Nanobody substitutions against a Nocardia anti-sigma factor antagonist

The target, an anti-sigma factor antagonist from Nocardia (possibly one domain of it): MSVGAAVVVIAAGEVDILTASRLREAVDAAVRCGPRTVVVDLSEVGFFDSSGLNVLLRTARDSVELRVIGSHPVRRLIEITGLSDTIRLIDHLDEATGP

The starting nanobody, numbered sequentially along its chain: EVQLVESGGGLVQAGDSLRLSCTASGRSIRSAAVAWFRQAPGKEREFVSVILAKYGLTDYADSVRGRFSISADSAKNTVYLQMNSLKPEDTAVYYCAVGTIVAWPGARRPSEYEHWGQGTQVTVSS

Co-folded model of the target and the binder:
């Protein structure tokens, strides 16, 4: 079942300098589909550093509405860096299409 | 290390059914895309079906839609492909593949999958 006007990117494992380019490619492909909303589901990501954060920041400057489902390390990095107002965290996919 | 083991292939007659299994180790399939591809002799590997179990999302190639059904048992870390109304044209080696960074909709290209099984032969005779 589709998620309405949103495209979902899902990742698991580690997002670091070695893997961030794959996340970027998936997000770029999602944005090229022309959705109003891109959801990046990082809930199964056990390690997340500045290389992954840069992908999210780059996406947040795009014309799409970015929503992120975070794991503990993802949420912590966004909070520590003071980016909670720039990167919108949600808990569940259905929050991406609600008010 | 991620390993994928396919099973359930064999020789059957047209109109028969088979169920393929793909069991993963080293990674949970719940937060990944798991797909089946197939390759007939002399042809390129083609997409058959994909499941993103976390969200209950499935997709099928047009040639198998309505005949094949993909499902997952996350407790067993296993994905199944139920193949009904088999035709000689379904004869191929069937490969299971896992992609851990995946955009949906999409996920039909082999380049999006980093882990592959060794394949299981399905032969459908008339």
């Amino acid at each position: 079942m589709s998620v309405g006007a949103a495209v979902v990117v899902i990742a698991a494992g580690e997002v670091d300098i070695l893997t961030a380019s794959r996340l970027r490619e998936a997000v770029d492909a999602a944005v090229r589909c022309g959705p109003r909303t891109v959801v990046v589901d990082l809930s199964e990501v056990g390690f997340f550093d500045s290389s992954g954060l840069n992908v999210l920041l780059r996406t947040a400057r795009d014309s799409v509405e970015l929503r992120v489902i975070g794991s503990h390390p993802v949420r912590r990095l966004i909070e520590i860096t003071g980016l909670s107002d720039t990167i919108r965290l949600i808990d569940h996919l259905d929050e991406a299409t609600g008010p | 290390e991620v390993q994928l083991v396919e099973s359930g292939g064999g020789l059957v007659q047209a109109g028969d059914s088979l169920r393929l299994s793909c069991t993963a180790s080293g990674r949970s399939i719940r937060s990944a895309a798991v797909a089946w591809f197939r390759q007939a002799p002399g042809k390129e590997r083609e997409f058959v079906s994909v499941i993103l179990a976390k969200y209950g999302l499935t997709d099928y190639a047009d040639s198998v839609r309505g005949r094949f059904s993909i499902s997952a048992d996350s407790a067993k870390n296993t994905v199944y492909l139920q193949m009904n109304s088999l035709k000689p044209e379904d004869t191929a080696v069937y490969y299971c593949a896992v992609g851990t960074i995946v955009a949906w909709p999409g996920a039909r290209r082999p380049s999006e999958y980093e882990h592959w099984g060794q394949g299981t032969q399905v032969t459908v005779s008339s």

All structures and changes in binding were predicted by a computational model, and none was measured.

1. The first variant combined Tyr55Val in CDR2 with Thr100Met and Ile101Pro in CDR3. Tyr55 had hydrogen-bonded to target Asp41 and packed against Asp41 and Leu93. Thr100 had paired its backbone with target Ala12, while Ile101 lay against target Ala11, Arg22 and Leu23. The variant was predicted to bind far worse than the starting design, and the model could not place it reliably. Proline may have distorted CDR3, but any of the substitutions could have contributed.

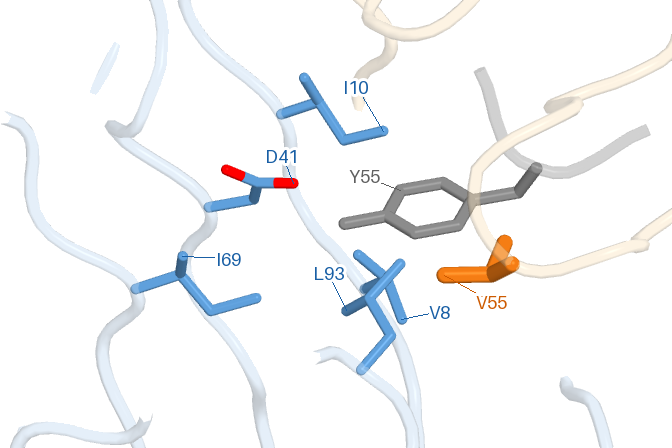
Tyr55Val, with the old side chain gray, the new one orange, and target Val8, Ile10, Asp41, Ile69 and Leu93 blue. Only one of the repeated predictions is pictured each time, with dashes for its possible hydrogen bonds; a bond that most other predictions lack is treated as absent in the text.

2. Leu52Val and Val102Tyr both involved target Ile10, which Leu52 had touched and Val102 had held by a backbone hydrogen bond. This variant scored level with the starting design and was not kept. Val52 made no lasting contact, whereas Tyr102 retained the bond and also packed against Ile10, so a loss and a gain may have cancelled.

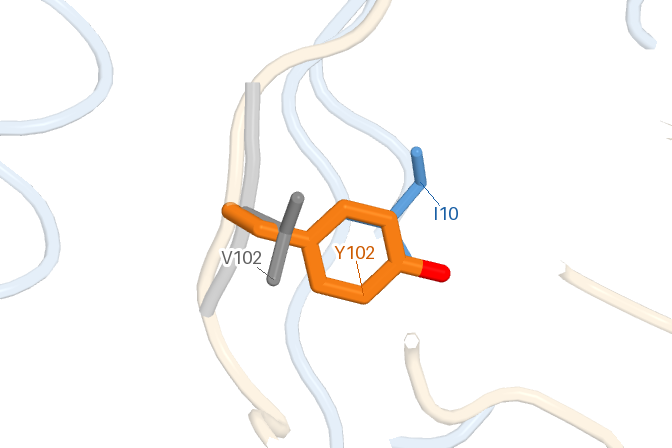
Val102Tyr beside target Ile10.

3. Tyr55His, made alone, changed the ring that had met target Asp41 and Leu93. It came out behind the starting design in the prediction. Histidine still hydrogen-bonded to Asp41 and touched Leu93, but no longer packed against Asp41. The larger tyrosine ring probably filled this spot better.

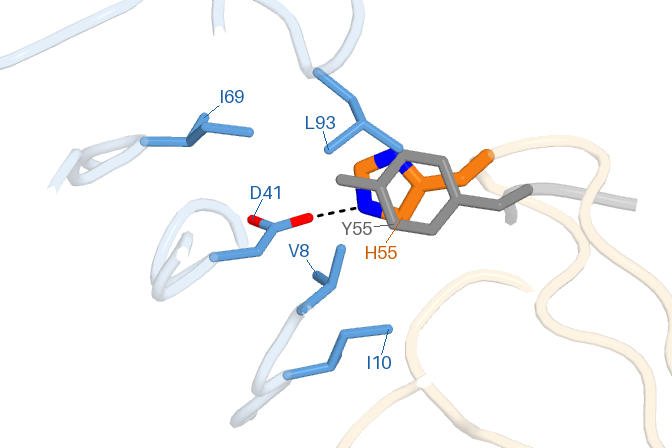
Tyr55His among target Val8, Ile10, Asp41, Ile69 and Leu93.

4. Lys54Asn was paired with Val102Ala. Lys54 had formed a salt bridge with target Asp41 and a hydrogen bond to Ser43, and Val102 a backbone bond with target Ile10. By the model, the variant was far less likely to bind than the starting design. Ala102 kept its bond and packed against Ile10, but Asn54 only grazed Asp41. Losing lysine's charge and reach seemed the likelier cause, although the substitutions were not separated.

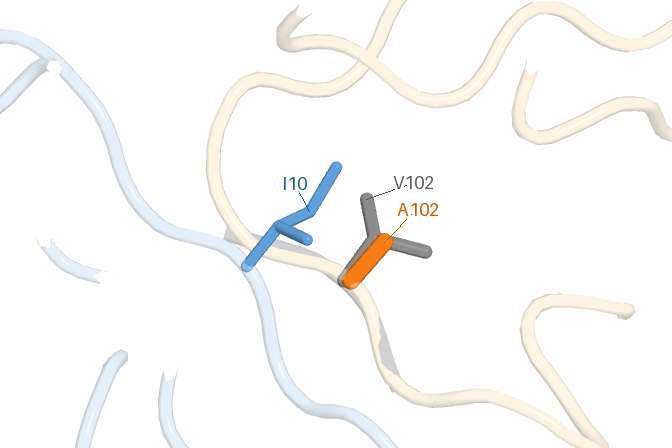
Val102Ala next to target Ile10.

5. Ile101Leu moved a single methyl branch in the side chain that had rested on target Ala11, Arg22 and Leu23. It scored far below the starting design. The nanobody shifted, with Leu101 touching target Ala11, Val15, Thr19 and Leu23 and its backbone hydrogen-bonding to Arg22. Binder Tyr55 also reached target Ile10, and binder Arg109 formed a salt bridge with target Glu25. These added contacts did not explain the loss; perhaps isoleucine's shape was needed to seat the loop in its original position.

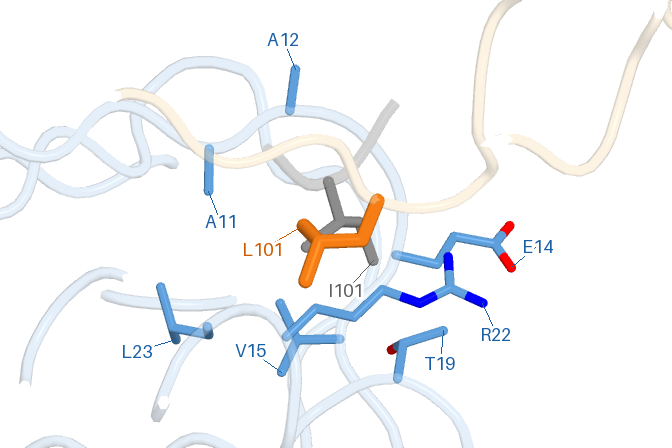
Ile101Leu near target Ala11, Val15, Thr19, Arg22 and Leu23, with the old binder laid onto the new pose.

6. Leu52Met, at the contact with target Ile10, was combined with Tyr55His, at the contact with target Asp41 and Leu93. Predicted binding was weaker than for the starting design. Met52 still covered Ile10, His55 behaved as in variant 3, and binder Trp104 gained packing against target Val8. Methionine apparently did not make up for the smaller ring.

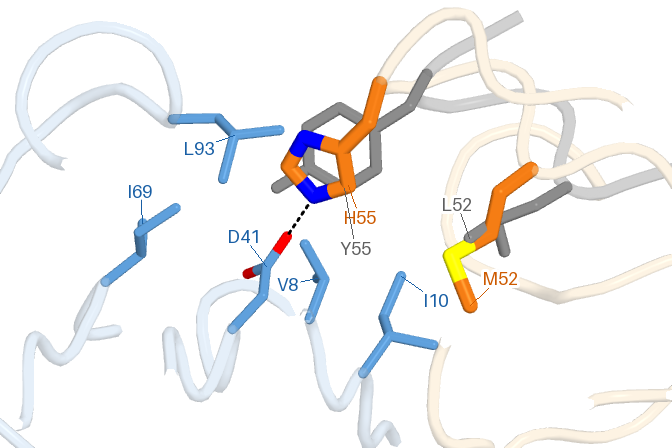
Tyr55His and Leu52Met with target Val8, Ile10, Asp41, Ile69 and Leu93.

7. Ser31Pro, Lys54Ala and Gly56Lys came together. Ser31 in CDR1 had leaned on target Glu44, Lys54 had engaged target Asp41 and Ser43, and Gly56 had no regular partner. The variant scored below the starting design. Pro31 stayed against Glu44 and binder Tyr55 picked up target Ile10, but neither Ala54 nor Lys56 held a contact. A lysine two positions along seemed unable to replace the lost salt bridge.

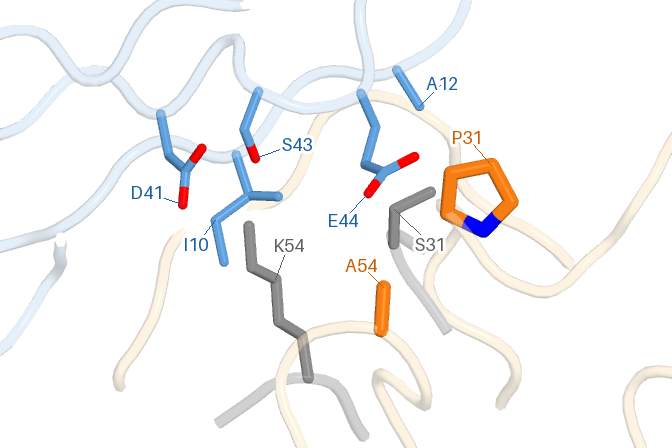
Ser31Pro and Lys54Ala with target Ile10, Ala12, Asp41, Ser43 and Glu44.

8. Tyr55Thr put a short hydroxyl-bearing side chain where the ring had met target Asp41 and Leu93. It was predicted to bind far more weakly than the starting design. Thr55 touched only Leu93, although binder Ala103 gained a contact with target Ala30. Taken with the milder loss for histidine, this suggested that the position needed both bulk and a hydrogen-bonding group able to reach Asp41.

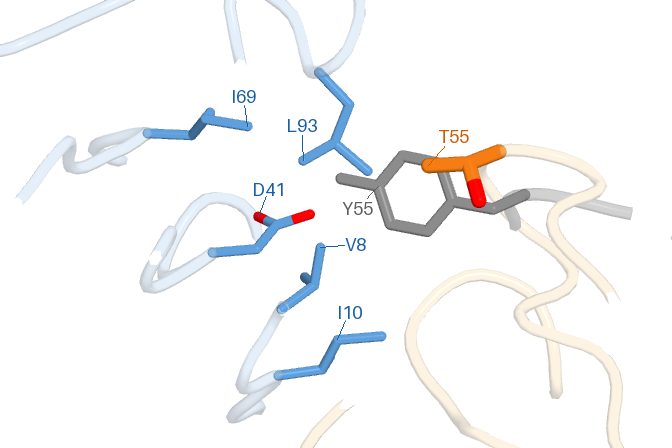
Tyr55Thr among target Val8, Ile10, Asp41, Ile69 and Leu93.

9. Arg27Lys exchanged one positive side chain for another in CDR1, where arginine had just brushed target Ala12 and Gly13. The prediction was essentially unchanged, and the starting design stayed. Lys27 had no persistent contact, suggesting that this edge of the interface contributed little.

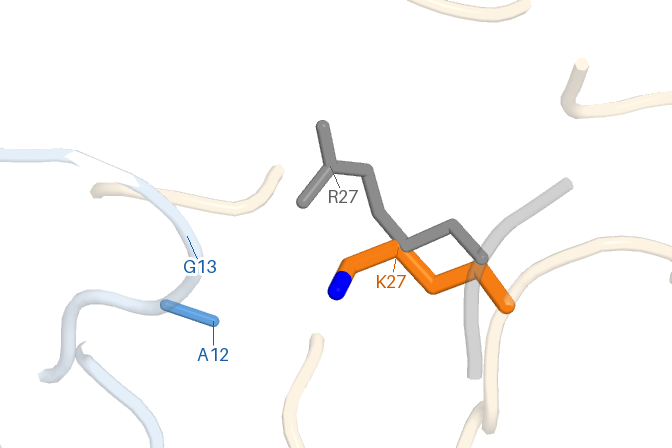
Arg27Lys near target Ala12 and Gly13.

10. Leu57Arg replaced a CDR2 residue that had only skimmed target Met1. The variant came out ahead of the starting design in the prediction and became the best design so far. Arg57 made glancing contacts with target Ala6, Val8 and Leu93 and formed no salt bridge, so the contacts offered no clear reason for the gain.

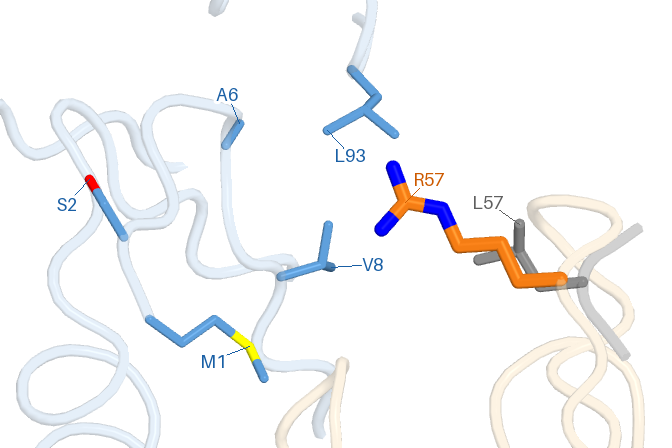
Leu57Arg with target Met1, Ser2, Ala6, Val8 and Leu93.

11. Thr100Arg, Val102Ile and Gly106Glu were added to the Arg57 design. Thr100 and Val102 had made backbone bonds with target Ala12 and Ile10, while Gly106 had no stable contact. This variant scored far below the best design so far. Both bonds survived, Arg100 packed against Ala12, Glu106 grazed target Ala29, and binder Pro105 reached target Cys33. However, the salt bridge from binder Glu114 to target Arg22 disappeared. That may have mattered, though it could not be traced to one substitution.

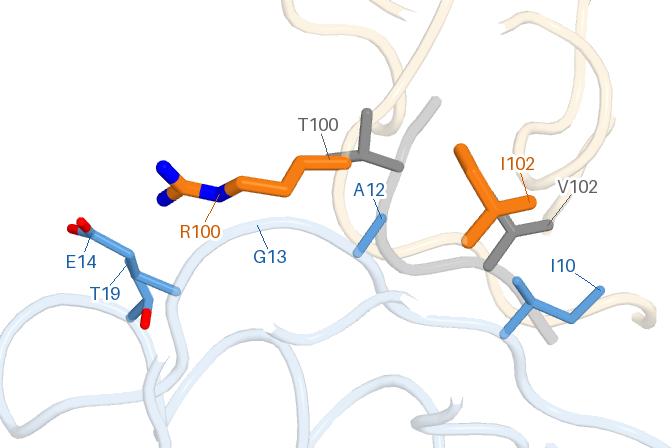
Thr100Arg and Val102Ile with target Ile10, Ala12, Gly13, Glu14 and Thr19.

12. Ser31Tyr, Tyr55Phe and Ala103Arg altered all three loops. On the target, Ser31 had touched Glu44, Tyr55 had met Asp41 and Leu93, and Ala103 had sat against Ala26. The model made this variant much less likely to bind than the best design so far. In a shifted pose, Tyr31 packed against Glu44 and hydrogen-bonded to it, and Arg103 lay against target Ser2 and Cys33. Phe55 touched target Asp41, Ile69 and Leu93 but lacked the hydrogen bond. Either the missing hydroxyl or the added bulk elsewhere could have been responsible.

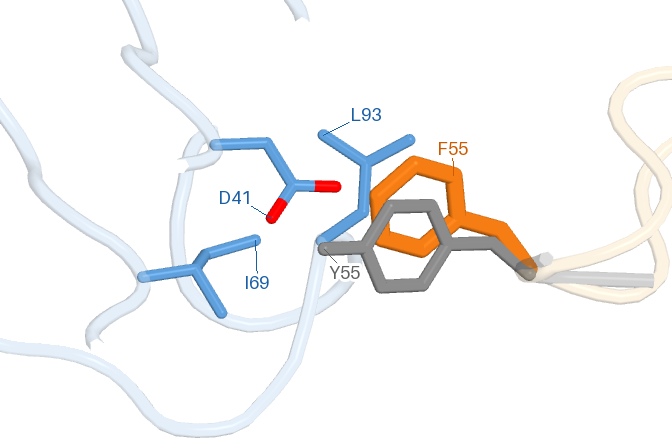
Tyr55Phe near target Asp41, Ile69 and Leu93, with the old binder laid onto the new pose.

13. Leu52Ser and Ile101Pro changed two hydrophobic residues, the first of which had covered target Ile10 and the second target Ala11, Arg22 and Leu23. The pair came out far behind the best design so far in the prediction. No dependable pose emerged, as in the earlier variant containing Pro101. Proline's constrained backbone was a plausible cause, though serine may also have cost packing.

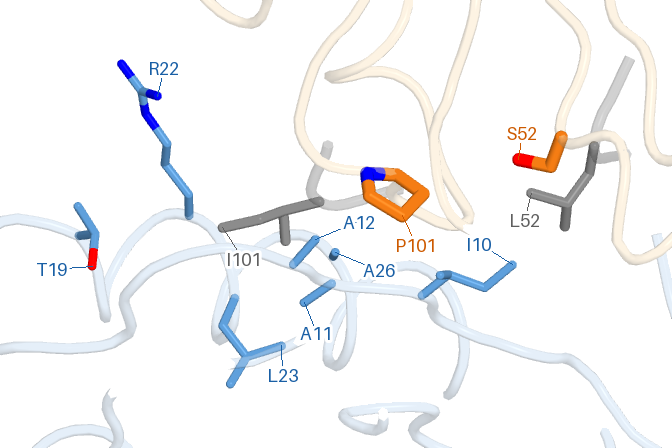
Ile101Pro and Leu52Ser with target Ile10, Ala11, Arg22 and Leu23.

14. Arg57Leu restored the original leucine, alongside Gly99Ala and Thr100Arg. Arg57 had lightly touched target Ala6, Val8 and Leu93, Gly99 had no consistent contact, and Thr100 had paired with the backbone of target Ala12. Predicted to bind better than the Arg57 design, this became the best design so far. Leu57 again skimmed target Met1, Ala99 found no steady partner, and Arg100 added packing against Ala12 to the backbone bond. That packing, or a loop stiffened by alanine, may have helped. Arg100 had also been in variant 11, so its accompanying substitutions appeared to matter.

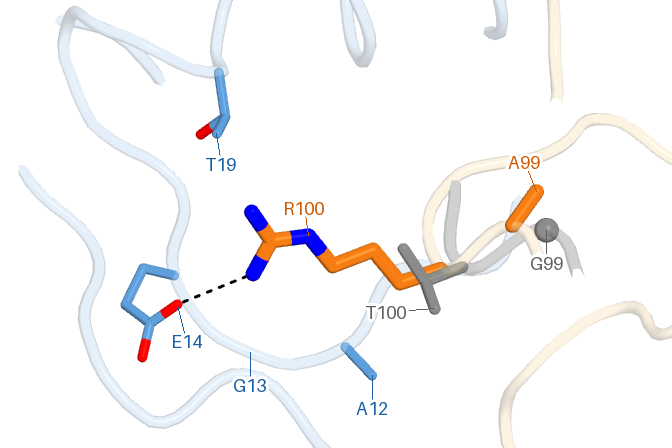
Thr100Arg and Gly99Ala with target Ala12, Gly13, Glu14 and Thr19.

15. Pro105Val and Gly106Glu were made on the design carrying Ala99 and Arg100. Pro105 had rested on target Val7, and Gly106 had no settled contact. The variant was predicted to bind more tightly, and both substitutions joined the best design so far. Val105 touched target Cys33 as well as Val7, and Glu106 packed against target Ala29. Since the glutamate formed no salt bridge with the target, the gain more likely came from wider coverage of the helix bearing Ala29 and Cys33.

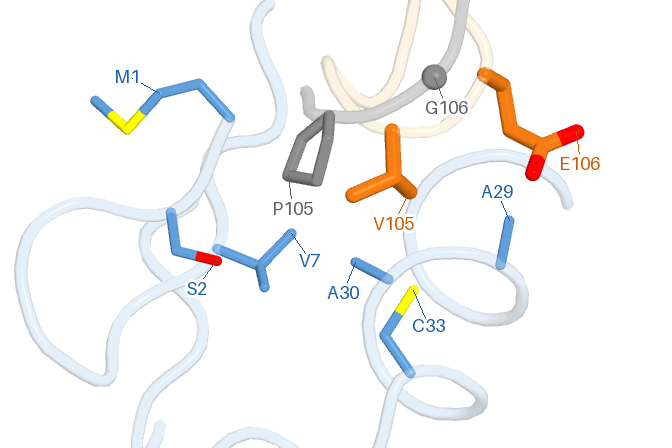
Pro105Val and Gly106Glu with target Val7, Ala29, Ala30 and Cys33.

16. Ser31Gly and Leu57Tyr changed residues that now lay against target Glu44 and Met1, respectively. The variant scored about even with the best design so far and was not carried forward. Gly31 only brushed target Ile10, Ala12 and Glu44, while Tyr57 settled against target Leu93. Binder Arg27 gained a salt bridge with target Glu14, and binder Arg30 both packing and a salt bridge with Glu44. These brought no net benefit, perhaps because burying charges costs much of what pairing them returns.

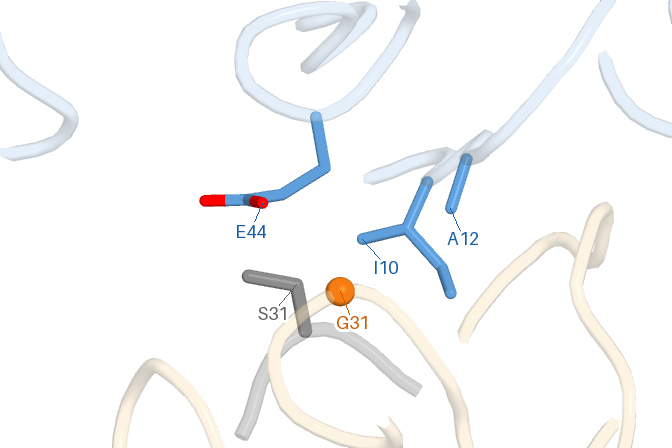
Ser31Gly near target Ile10, Ala12 and Glu44.

17. Arg100Asn and Ile101Gln put two amides into CDR3. Arg100 had packed against target Ala12 and hydrogen-bonded to its backbone, and Ile101 had contacted target Ala11, Arg22 and Leu23. Predicted binding was far worse than for the best design so far. Asn100 kept only the bond between backbones. Gln101 touched Ala11 and Leu23 and bonded to the Leu23 backbone, but lost Arg22. Binder Val102 and Ala103 gained packing against target Ile10 and Ala30. A polar group probably suited the largely nonpolar site at 101 poorly, though losing Arg100 may also have counted.

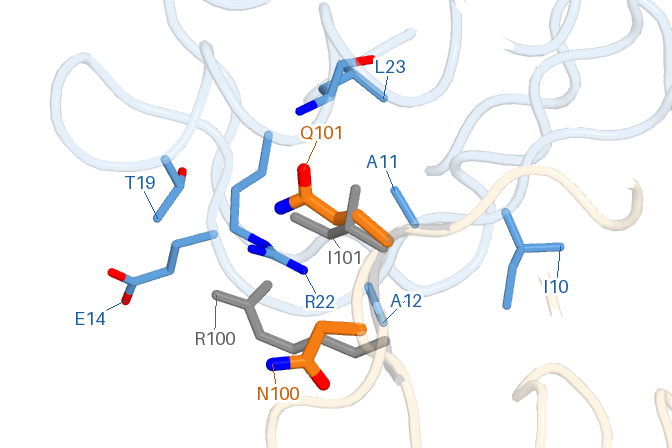
Ile101Gln and Arg100Asn with target Ala11, Ala12, Arg22 and Leu23.

18. Tyr55His was combined with Val102Asn, at positions that had held target Asp41 and Leu93 and the backbone of target Ile10. The variant scored far below the best design so far, and its placement on the target was uncertain. Histidine alone had cost less in an earlier background, hinting that asparagine, which favors extended backbones less than valine, added to the loss.

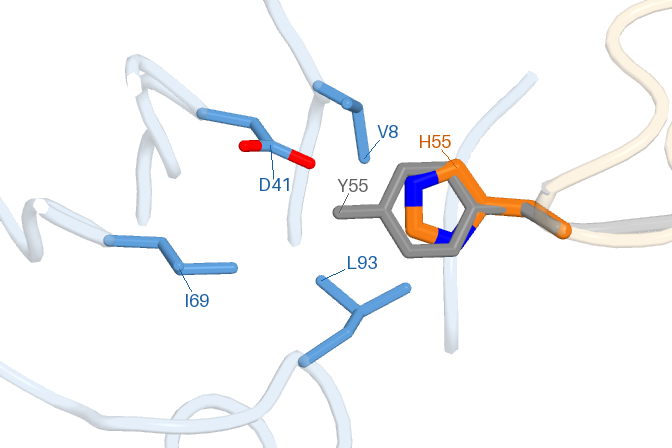
Tyr55His near target Val8, Asp41, Ile69 and Leu93, with the variant laid onto the earlier design's pose.

19. Ser31Tyr and Tyr55Met replaced the serine beside target Glu44 and the tyrosine against target Asp41 and Leu93. The pair was far less likely to bind, by the model, than the best design so far. There was no trustworthy pose from which to read contacts. Methionine's lack of a ring and a hydroxyl fitted the other losses at 55, but a cost from Tyr31 could not be excluded.

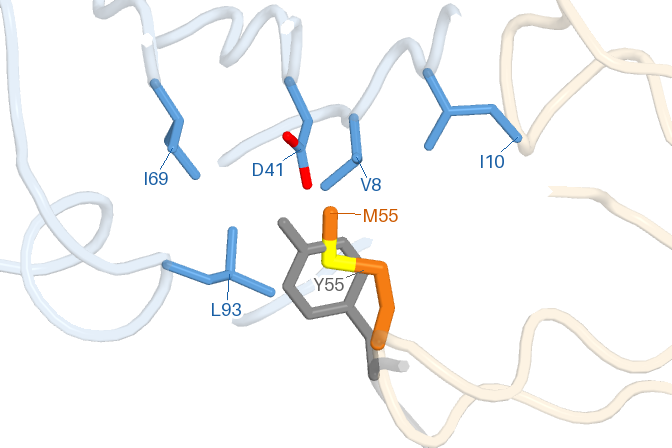
Tyr55Met among target Val8, Ile10, Asp41, Ile69 and Leu93.

The best design overall was variant 15, which carried Gly99Ala, Thr100Arg, Pro105Val and Gly106Glu. It was predicted to bind far better than the starting nanobody, and its interface was modelled with confidence.

Its sequence: EVQLVESGGGLVQAGDSLRLSCTASGRSIRSAAVAWFRQAPGKEREFVSVILAKYGLTDYADSVRGRFSISADSAKNTVYLQMNSLKPEDTAVYYCAVARIVAWVEARRPSEYEHWGQGTQVTVSS

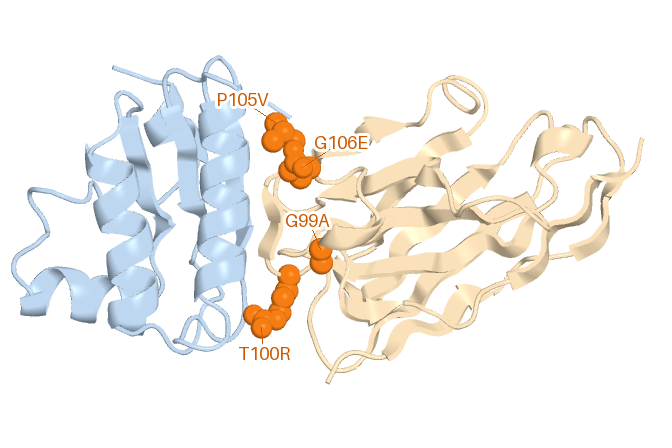
The whole final complex, with the target pale blue, the binder pale orange and the side chains that differ from the start as orange spheres.

The predictions favored a CDR3 running along the edge of a target strand, with the backbones of binder residues 100, 102 and 104 bonded to target Ala12, Ile10 and Val8. At 101 they favored isoleucine, hydrophobic and branched close to the backbone, against target Ala11, Arg22 and Leu23. In CDR2 they favored a long positive side chain, Lys54, reaching target Asp41 and Ser43, and a hydroxyl-bearing ring, Tyr55, spanning target Asp41 and Leu93. Binder Leu52 supplied nonpolar cover for target Ile10.

The retained gains came as pairs in CDR3: Ala99 with Arg100 near target Ala12, and Val105 with Glu106 against target Val7, Cys33 and Ala29. Binder positions 27, 31 and 57 tolerated some change, though extra contacts did not reliably improve predicted binding. The predictions argued most directly against shrinking Tyr55 or reshaping Ile101, even to leucine. On the less certain evidence of combined substitutions, they also argued against removing the charge at 54, placing proline or a polar residue at 101, and putting asparagine at 102.